Biochemist: The site on this diguanylate cyclase, from an unclassified Pseudoalteromonas, is crowded with charged and polar side chains. How does an antibody Fv compete with water for such a surface?

The target, possibly a single domain: MLMLDVDHFKSVNDRAGHAIGDKVLIAIASTLNNCVRETDSVCRLGGEEFAVILPNIDKDGAEVTAEKIRTAIERTDIPEYTDIYGQVTTSIGIAKAEENETIDTVLTNADKALYLAKESGRNKSVLFIPQDS

The starting Fv: VH: EVQLQESGPSLVKPSQTLSLTCSVTGDSISFGDWSWIRKFPGNKLEYMGYISDDGSTTYHPSLKSRISITRDTSKNQYYLQLNSVTTEDTATYYCARMSLDYWGQGTSVTVSS VL: DIVLTQSPATLSVTPGDSVSLSCRASQSIKQYLHWYQQKSHESPRLLIKYATTLVSGIPSRFSGSGSGTDFTLSINSVETEDFGMYFCQQSSLLPWTFGGGTKLEIK

Predicted complex (target, then binder):
Amino acid sequence: MLMLDVDHFKSVNDRAGHAIGDKVLIAIASTLNNCVRETDSVCRLGGEEFAVILPNIDKDGAEVTAEKIRTAIERTDIPEYTDIYGQVTTSIGIAKAEENETIDTVLTNADKALYLAKESGRNKSVLFIPQDS
Amino acid sequence: EVQLQESGPSLVKPSQTLSLTCSVTGDSISFGDWSWIRKFPGNKLEYMGYISDDGSTTYHPSLKSRISITRDTSKNQYYLQLNSVTTEDTATYYCARMSLDYWGQGTSVTVSS
Amino acid sequence: DIVLTQSPATLSVTPGDSVSLSCRASQSIKQYLHWYQQKSHESPRLLIKYATTLVSGIPSRFSGSGSGTDFTLSINSVETEDFGMYFCQQSSLLPWTFGGGTKLEIK
Repeated sequence: MLMLDVDHFKSVNDRAGHAIGDKVLIAIASTLNNCVRETDSVCRLGGEEFAVILPNIDKDGAEVTAEKIRTAIERTDIPEYTDIYGQVTTSIGIAKAEENETIDTVLTNADKALYLAKESGRNKSVLFIPQDS
Repeated sequence: EVQLQESGPSLVKPSQTLSLTCSVTGDSISFGDWSWIRKFPGNKLEYMGYISDDGSTTYHPSLKSRISITRDTSKNQYYLQLNSVTTEDTATYYCARMSLDYWGQGTSVTVSS
Repeated sequence: DIVLTQSPATLSVTPGDSVSLSCRASQSIKQYLHWYQQKSHESPRLLIKYATTLVSGIPSRFSGSGSGTDFTLSINSVETEDFGMYFCQQSSLLPWTFGGGTKLEIK
């Protein structure tokens, strides 16, 4: 599972207004759908948060997919925004469901990894590691 | 075009507070993250920390007890304070946008009695 | 802290030569490695981000490769304006760290 957050999205709205902020979210959703397989699922969780469900994938494949998505979003030109204010970026948390883990546990682990991605400088993907680090 | 420029004293006495200003033009510091970096004699670079668009800060662990990064969004400026300096704080100080794609020209600071 | 080791410390070449500069990380930093050029009396200039992505406005003779722990900056046909210091920097884990630099100088 990937959990994504648009970097500095409050600032996007403050800078360009909510109408353009909505266009940013639409462009990101379109880019996400273009980066994933037919068997994958893209969900908007609310506001600027998205989830991507990757069935039948290992940790390495999930990290490759996350970096593909991150790069594609950074390269996305958004009318009325990117030429004026620069590129939009995302932070991504990655968690793999281990045996006997609930969906709620996987979501929590992906959210923890997402928080670490933001805290360590944003515009990156982080794989959740379930041990002390 | 985004431009950053450091300003402040070039000489500070040991135990005093080093205070530097970064003036930003061509972008607003209310958006994105803004950094301080220093280069010691001998070409050693150290990432000191940053201030985020919500005003929160993150510092290098070795500096956390004596560093402060603040901002004034109405002046489009952000600031470095480094308390209790020693001669080991002698360096060229840079401000930079956090992606490190735009840097100031640097200001040389010497800590000496 | 993640240590970045750059080699060689100094590289002497003639304009027109092609060169490779090495950066090695003490642990995996995936692709979160960036390359900078610093000429005398100038601030650092970002050349390559995320190991392989050429920054807009940087000449195409610069390229980056590698992932994990071993990274290379390549300059195809060095020009006279390319002489100076080159640094790698990691953004995988706080604190962010820089390599010790490679000096590219005229032979």

Structural biologist: It has to replace the hydrogen bonds that water supplies and cover what nonpolar surface there is. Every structure and outcome here comes from computation, not experiment. Numbering is sequential along each chain, and each step is compared with the incumbent, the best design so far.

Biochemist: Light-chain L93, in CDR-L3, has no lasting hold on the target. Is L93→G a downgrade?

Structural biologist: No, it is predicted to be a lateral move. Glycine merely grazes target K124, and the leucine seems dispensable here. The starting design stays.

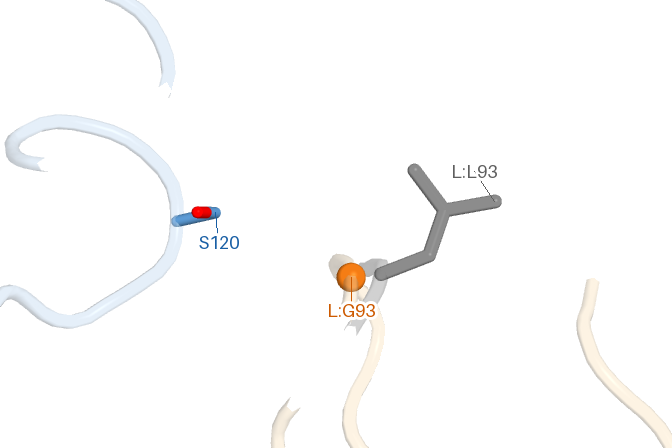
Light-chain L93→G near target S120, with the old side chain gray, the new one orange and target residues blue. The close-ups each come from a single predicted structure, whose polar contacts are dashed; some don't hold up in repeat predictions, and the text doesn't count them.

Biochemist: Light-chain Y32, in CDR-L1, hydrogen-bonds to target E67 and S125 and lies against E67 and K124. Would Y32→R hurt the grip?

Structural biologist: Yes, predicted binding weakens sharply, and no reliable complex emerges. Arginine might suit E67, but it probably cannot replace the flat ring and may be repelled by K124.

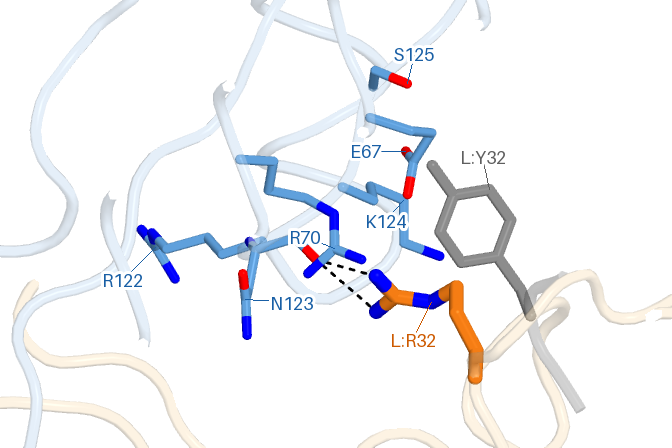
Light-chain Y32→R amid target E67, K124 and S125.

Biochemist: Heavy-chain D53, in CDR-H2, hydrogen-bonds to target H8 and S11 and rests against H8. Does D53→S make the antibody stick better?

Structural biologist: No, modelled binding is worse. Serine only brushes those residues, probably because it is too short to bridge them.

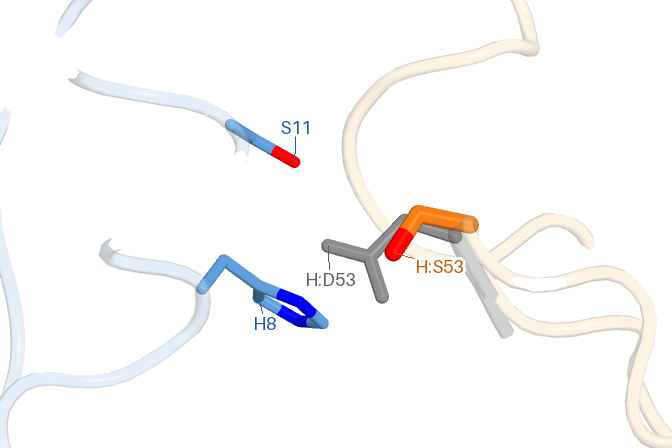
Heavy-chain D53→S beside target H8 and S11.

Biochemist: Heavy-chain S30, in CDR-H1, just skims target S11. Does S30→Y make it stickier?

Structural biologist: Yes, stickier by prediction. Tyrosine hydrogen-bonds to target D14 and leans on it, apparently reaching a helix residue that serine cannot. This becomes the incumbent.

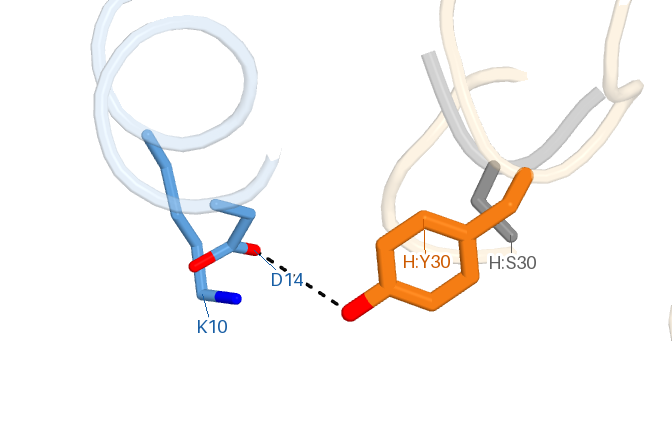
Heavy-chain S30→Y near target K10 and D14.

Biochemist: Evaluate heavy-chain Y30→R and G32→Y together with light-chain Y32→R. The tyrosines hold target D14 and the E67, K124 and S125 patch, respectively, while the glycine grazes S11.

Structural biologist: Computed affinity falls steeply, with no trustworthy placement of the antibody. The light-chain replacement does that alone, so the heavy-chain pair cannot be judged.

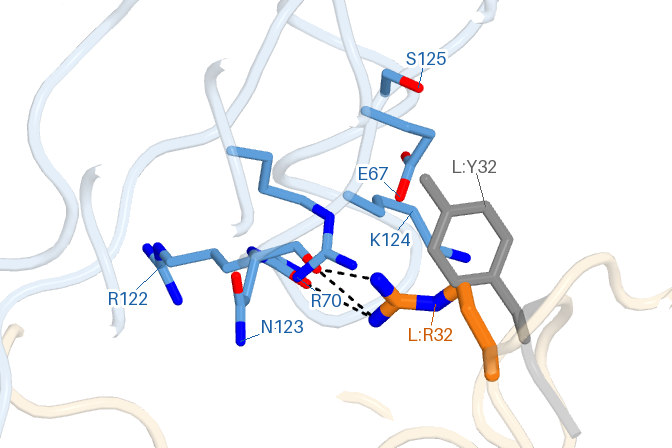
Light-chain Y32→R, from the combined replacements, among target E67, K124 and S125.

Biochemist: Heavy-chain F31 covers target S11, D14 and R15, light-chain Y32 holds its usual patch, and light-chain L94 meets S120. Is combining F31→I, Y32→F and L94→S a downgrade?

Structural biologist: Yes, a large predicted downgrade, and the binding arrangement becomes uncertain. An aromatic face, a hydrogen-bonding hydroxyl and some nonpolar bulk vanish together, so none can be singled out.

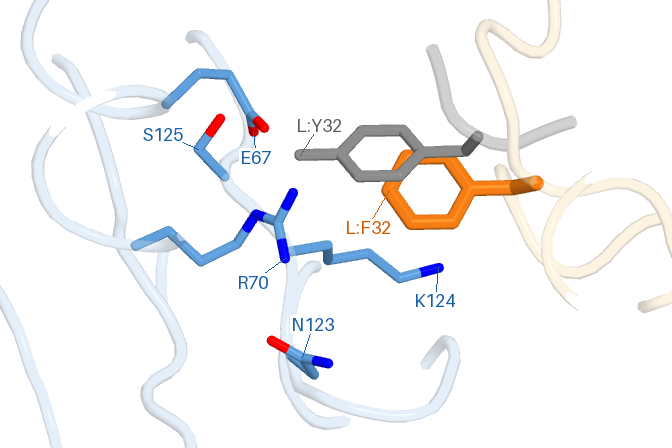
Light-chain Y32→F near target E67, K124 and S125.

Biochemist: Light-chain S92, in CDR-L3, hydrogen-bonds through its backbone to target K124. Would S92→N hurt the grip?

Structural biologist: No, binding is expected to hold steady. Asparagine keeps that bond, which needs no particular side chain. The incumbent stands.

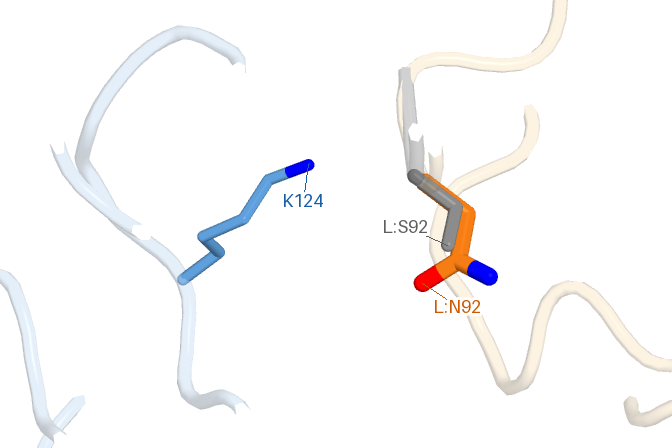
Light-chain S92→N beside target K124.

Biochemist: Back to heavy-chain D53 and its bonds to target H8 and S11. Does D53→Q improve binding?

Structural biologist: No, predicted binding stays roughly where it is, so aspartate remains. Glutamine preserves the bonds and the contact with H8. Taken with serine, this suggests that reach matters more than negative charge.

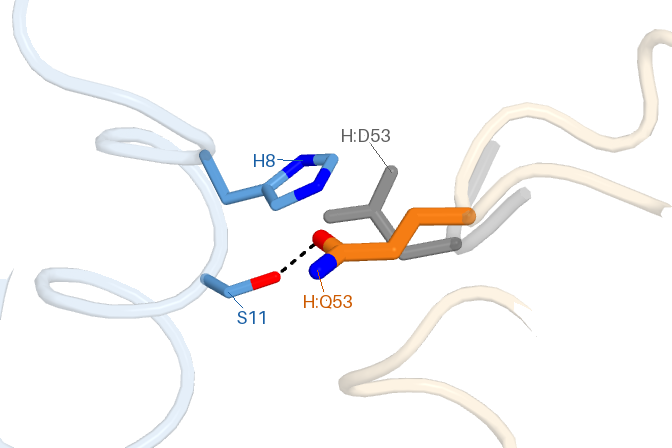
Heavy-chain D53→Q beside target H8 and S11.

Biochemist: Light-chain K49, a framework residue, forms a salt bridge with target E74 in the starting design but only brushes it in the incumbent. Does K49→L make it stickier?

Structural biologist: No, it is modelled as much less sticky. Leucine finds no consistent partner. Lost charge attraction may contribute, but so faint a contact does not explain so large a drop.

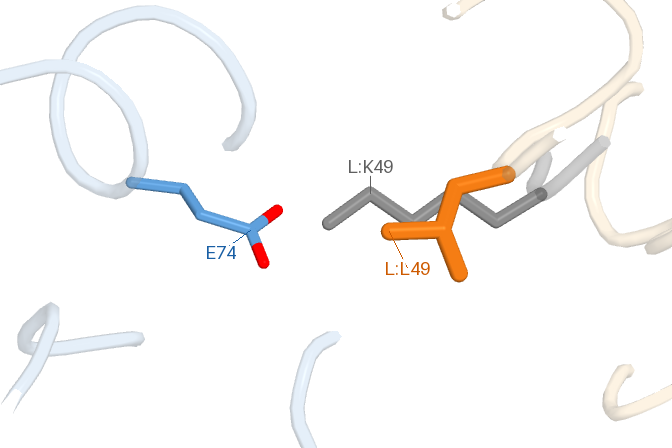
Light-chain K49→L near target E74.

Biochemist: Heavy-chain S99, in CDR-H3, makes no persistent contact with the target. Evaluate S99→N.

Structural biologist: There is no discernible effect on computed affinity. Asparagine does not engage the target either, and the incumbent is unchanged.

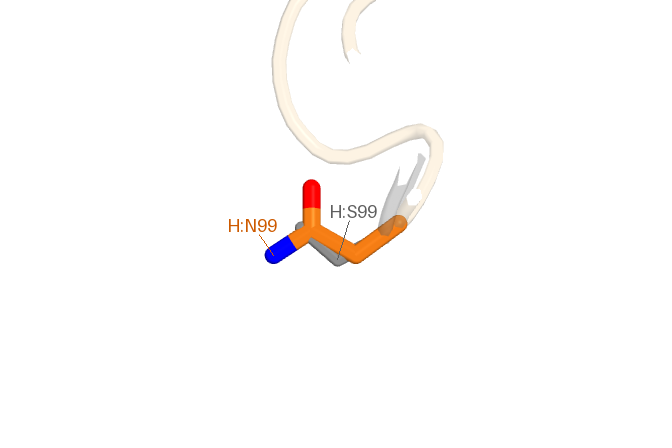
Heavy-chain S99→N, with no target residue close enough to draw.

Biochemist: Heavy-chain Y30 lies against target D14 and hydrogen-bonds to it. Is Y30→T a downgrade?

Structural biologist: Yes, a predicted downgrade. Threonine's backbone bonds to target S11, but the hold on D14 goes, as does heavy-chain F31's contact with it. Like serine, threonine seems too short.

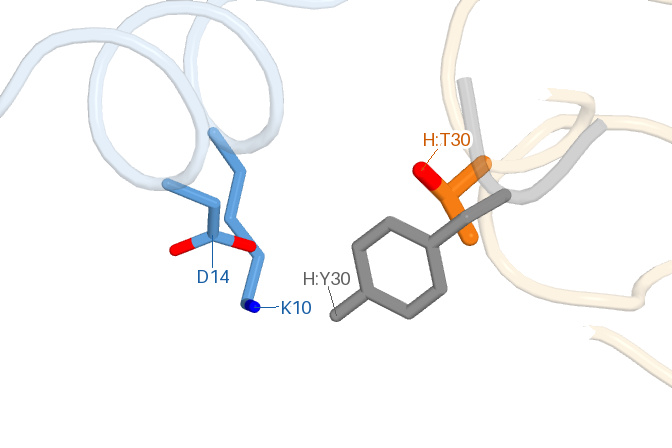
Heavy-chain Y30→T near target K10 and D14.

Biochemist: Light-chain L94, in CDR-L3, sits against target S120. Would L94→M hurt the grip?

Structural biologist: No, it is expected to improve it. Methionine keeps that contact and adds a hydrogen bond from its backbone to S120, while light-chain L93 now meets target L116. The unbranched side chain may let the loop settle closer. This is the new incumbent.

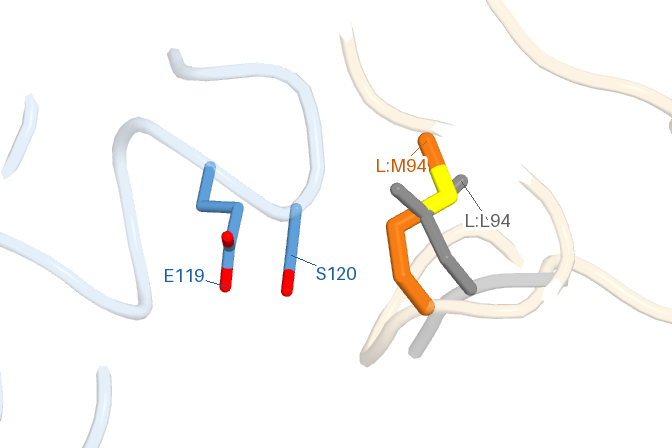
Light-chain L94→M beside target E119 and S120.

Biochemist: Light-chain Y32 bonds to target E67 and the S125 backbone, with its ring against K124. Does Y32→K make it stick better?

Structural biologist: No, predicted binding is far worse, without a dependable complex. As with arginine, a flexible cation seems a poor substitute for a rigid ring bearing a hydroxyl.

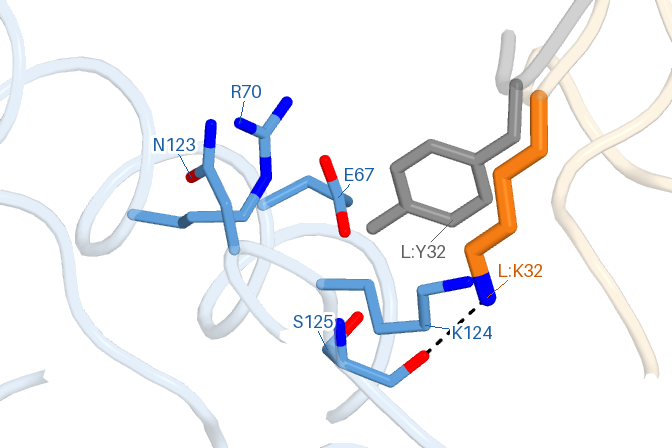
Light-chain Y32→K amid target E67, K124 and S125.

Biochemist: Light-chain W96, in CDR-L3, rests against target S120 and hydrogen-bonds to its backbone. Does W96→N make it stickier?

Structural biologist: No, far less sticky in the model. Asparagine keeps the bond but loses the packing, and light-chain L93 leaves target L116. New contacts elsewhere, including heavy-chain Y50 with the target K118 backbone, do not compensate. The indole's bulk probably matters.

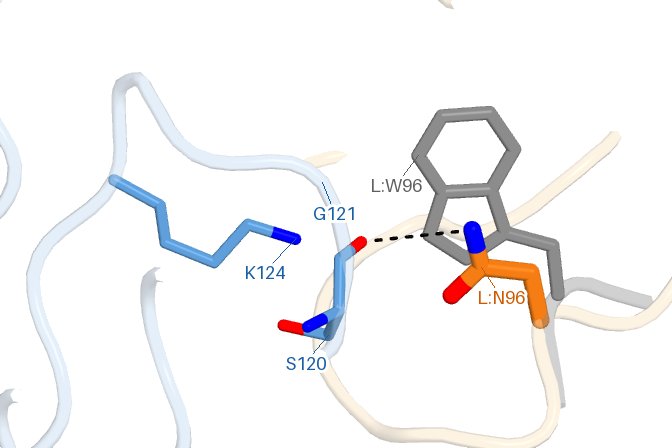
Light-chain W96→N near target S120, G121 and K124.

Biochemist: Evaluate heavy-chain G32→D, D53→Y and D54→E together. G32 grazes target H8, D53 touches H8 and bonds to it and S11, and D54 has no regular partner.

Structural biologist: Predicted affinity increases, making this the incumbent. Y53 gives up the hydrogen bonds and lies against target H8 and R122, which D32 and E54, respectively, only skim. Heavy-chain F31 gains a backbone bond to target S11 and heavy-chain D33 presses against H8, though light-chain L93 loses target L116. An aromatic ring suits histidine and arginine, but no single replacement can take the credit.

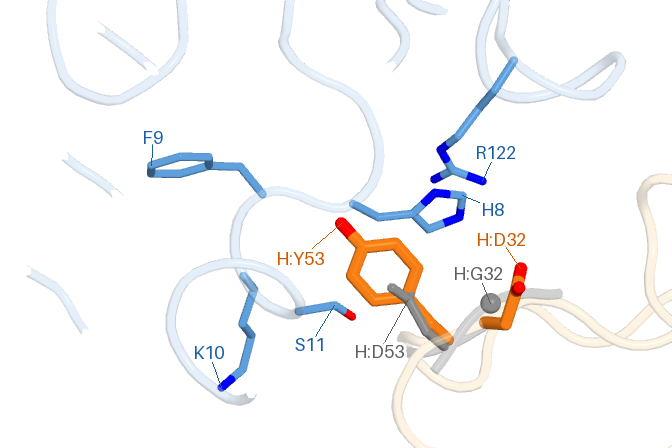
Heavy-chain D53→Y and G32→D near target H8, S11 and R122.

Biochemist: Heavy-chain Y50 bonds to the target E119 backbone, and heavy-chain S52 brushes R122. Light-chain Y50 lies against target R70 and bonds to N123. Is heavy-chain Y50→W and S52→Y, with light-chain Y50→M, a downgrade?

Structural biologist: Yes, a computed downgrade, despite new contacts. W50 covers target S120 and G121, while Y52 meets R122 and bonds to the backbone of K118, E119 and G121. However, M50 scarcely reaches R70 and N123, and heavy-chain D33 loses its salt bridge with target R122. Those losses may outweigh the gains, though the replacements cannot be separated.

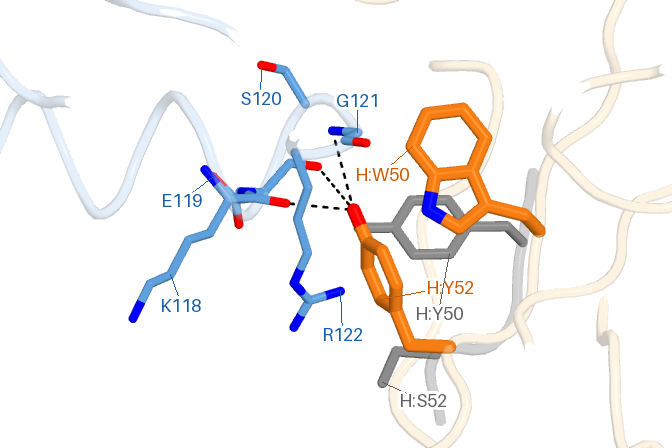
Heavy-chain S52→Y and Y50→W along target K118 through R122.

Biochemist: Which design comes out best overall?

Structural biologist: The one carrying heavy-chain S30→Y, G32→D, D53→Y and D54→E with light-chain L94→M. It is predicted to bind far better than the start, with a confidently modelled interface.

Its sequence: VH: EVQLQESGPSLVKPSQTLSLTCSVTGDSIYFDDWSWIRKFPGNKLEYMGYISYEGSTTYHPSLKSRISITRDTSKNQYYLQLNSVTTEDTATYYCARMSLDYWGQGTSVTVSS VL: DIVLTQSPATLSVTPGDSVSLSCRASQSIKQYLHWYQQKSHESPRLLIKYATTLVSGIPSRFSGSGSGTDFTLSINSVETEDFGMYFCQQSSLMPWTFGGGTKLEIK

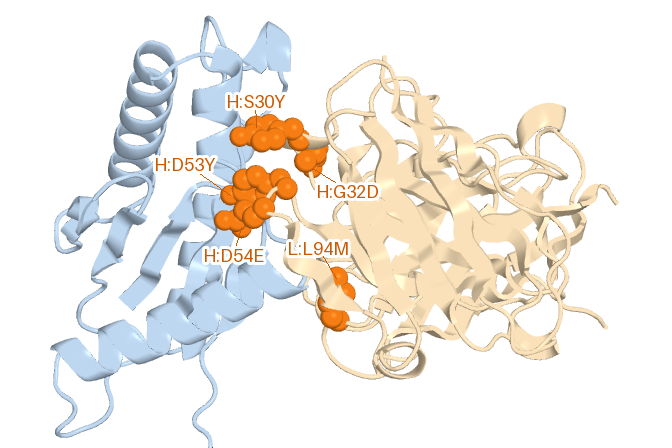
The whole final complex, with the target pale blue, the binder pale orange and side chains that differ from the start as orange spheres.

Biochemist: So what does this target want from a binder?

Structural biologist: The predictions favor aromatic side chains laid across its polar surface, often hydrogen-bonding too. On the heavy chain, that means Y30 at target K10 and D14, and F31 over S11, D14 and R15. Heavy-chain position 53 seems to need reach toward target H8, from aspartate, glutamine or, alongside D32 and E54, tyrosine. Heavy-chain D27 and D33 pair with target R15 and R122, and heavy-chain Y50 bonds to the E119 backbone, though none is tested alone.

On the light chain, they favor Y32 at target E67, K124 and S125, and M94 and W96 against S120 and G121. They also favor keeping K49, although its contacts do not show why. Light-chain Y50 meets target R70 and N123, K30 pairs with E63, and the backbone at 91 and 92 holds K124. Light-chain 92 and 93 and heavy-chain 99 tolerate the replacements tried.

They disfavor a cation at light-chain 32, leucine at light-chain 49, asparagine at light-chain 96, short side chains at heavy-chain 30 and serine at heavy-chain 53. Added contacts do not guarantee better predicted binding when established ones are lost.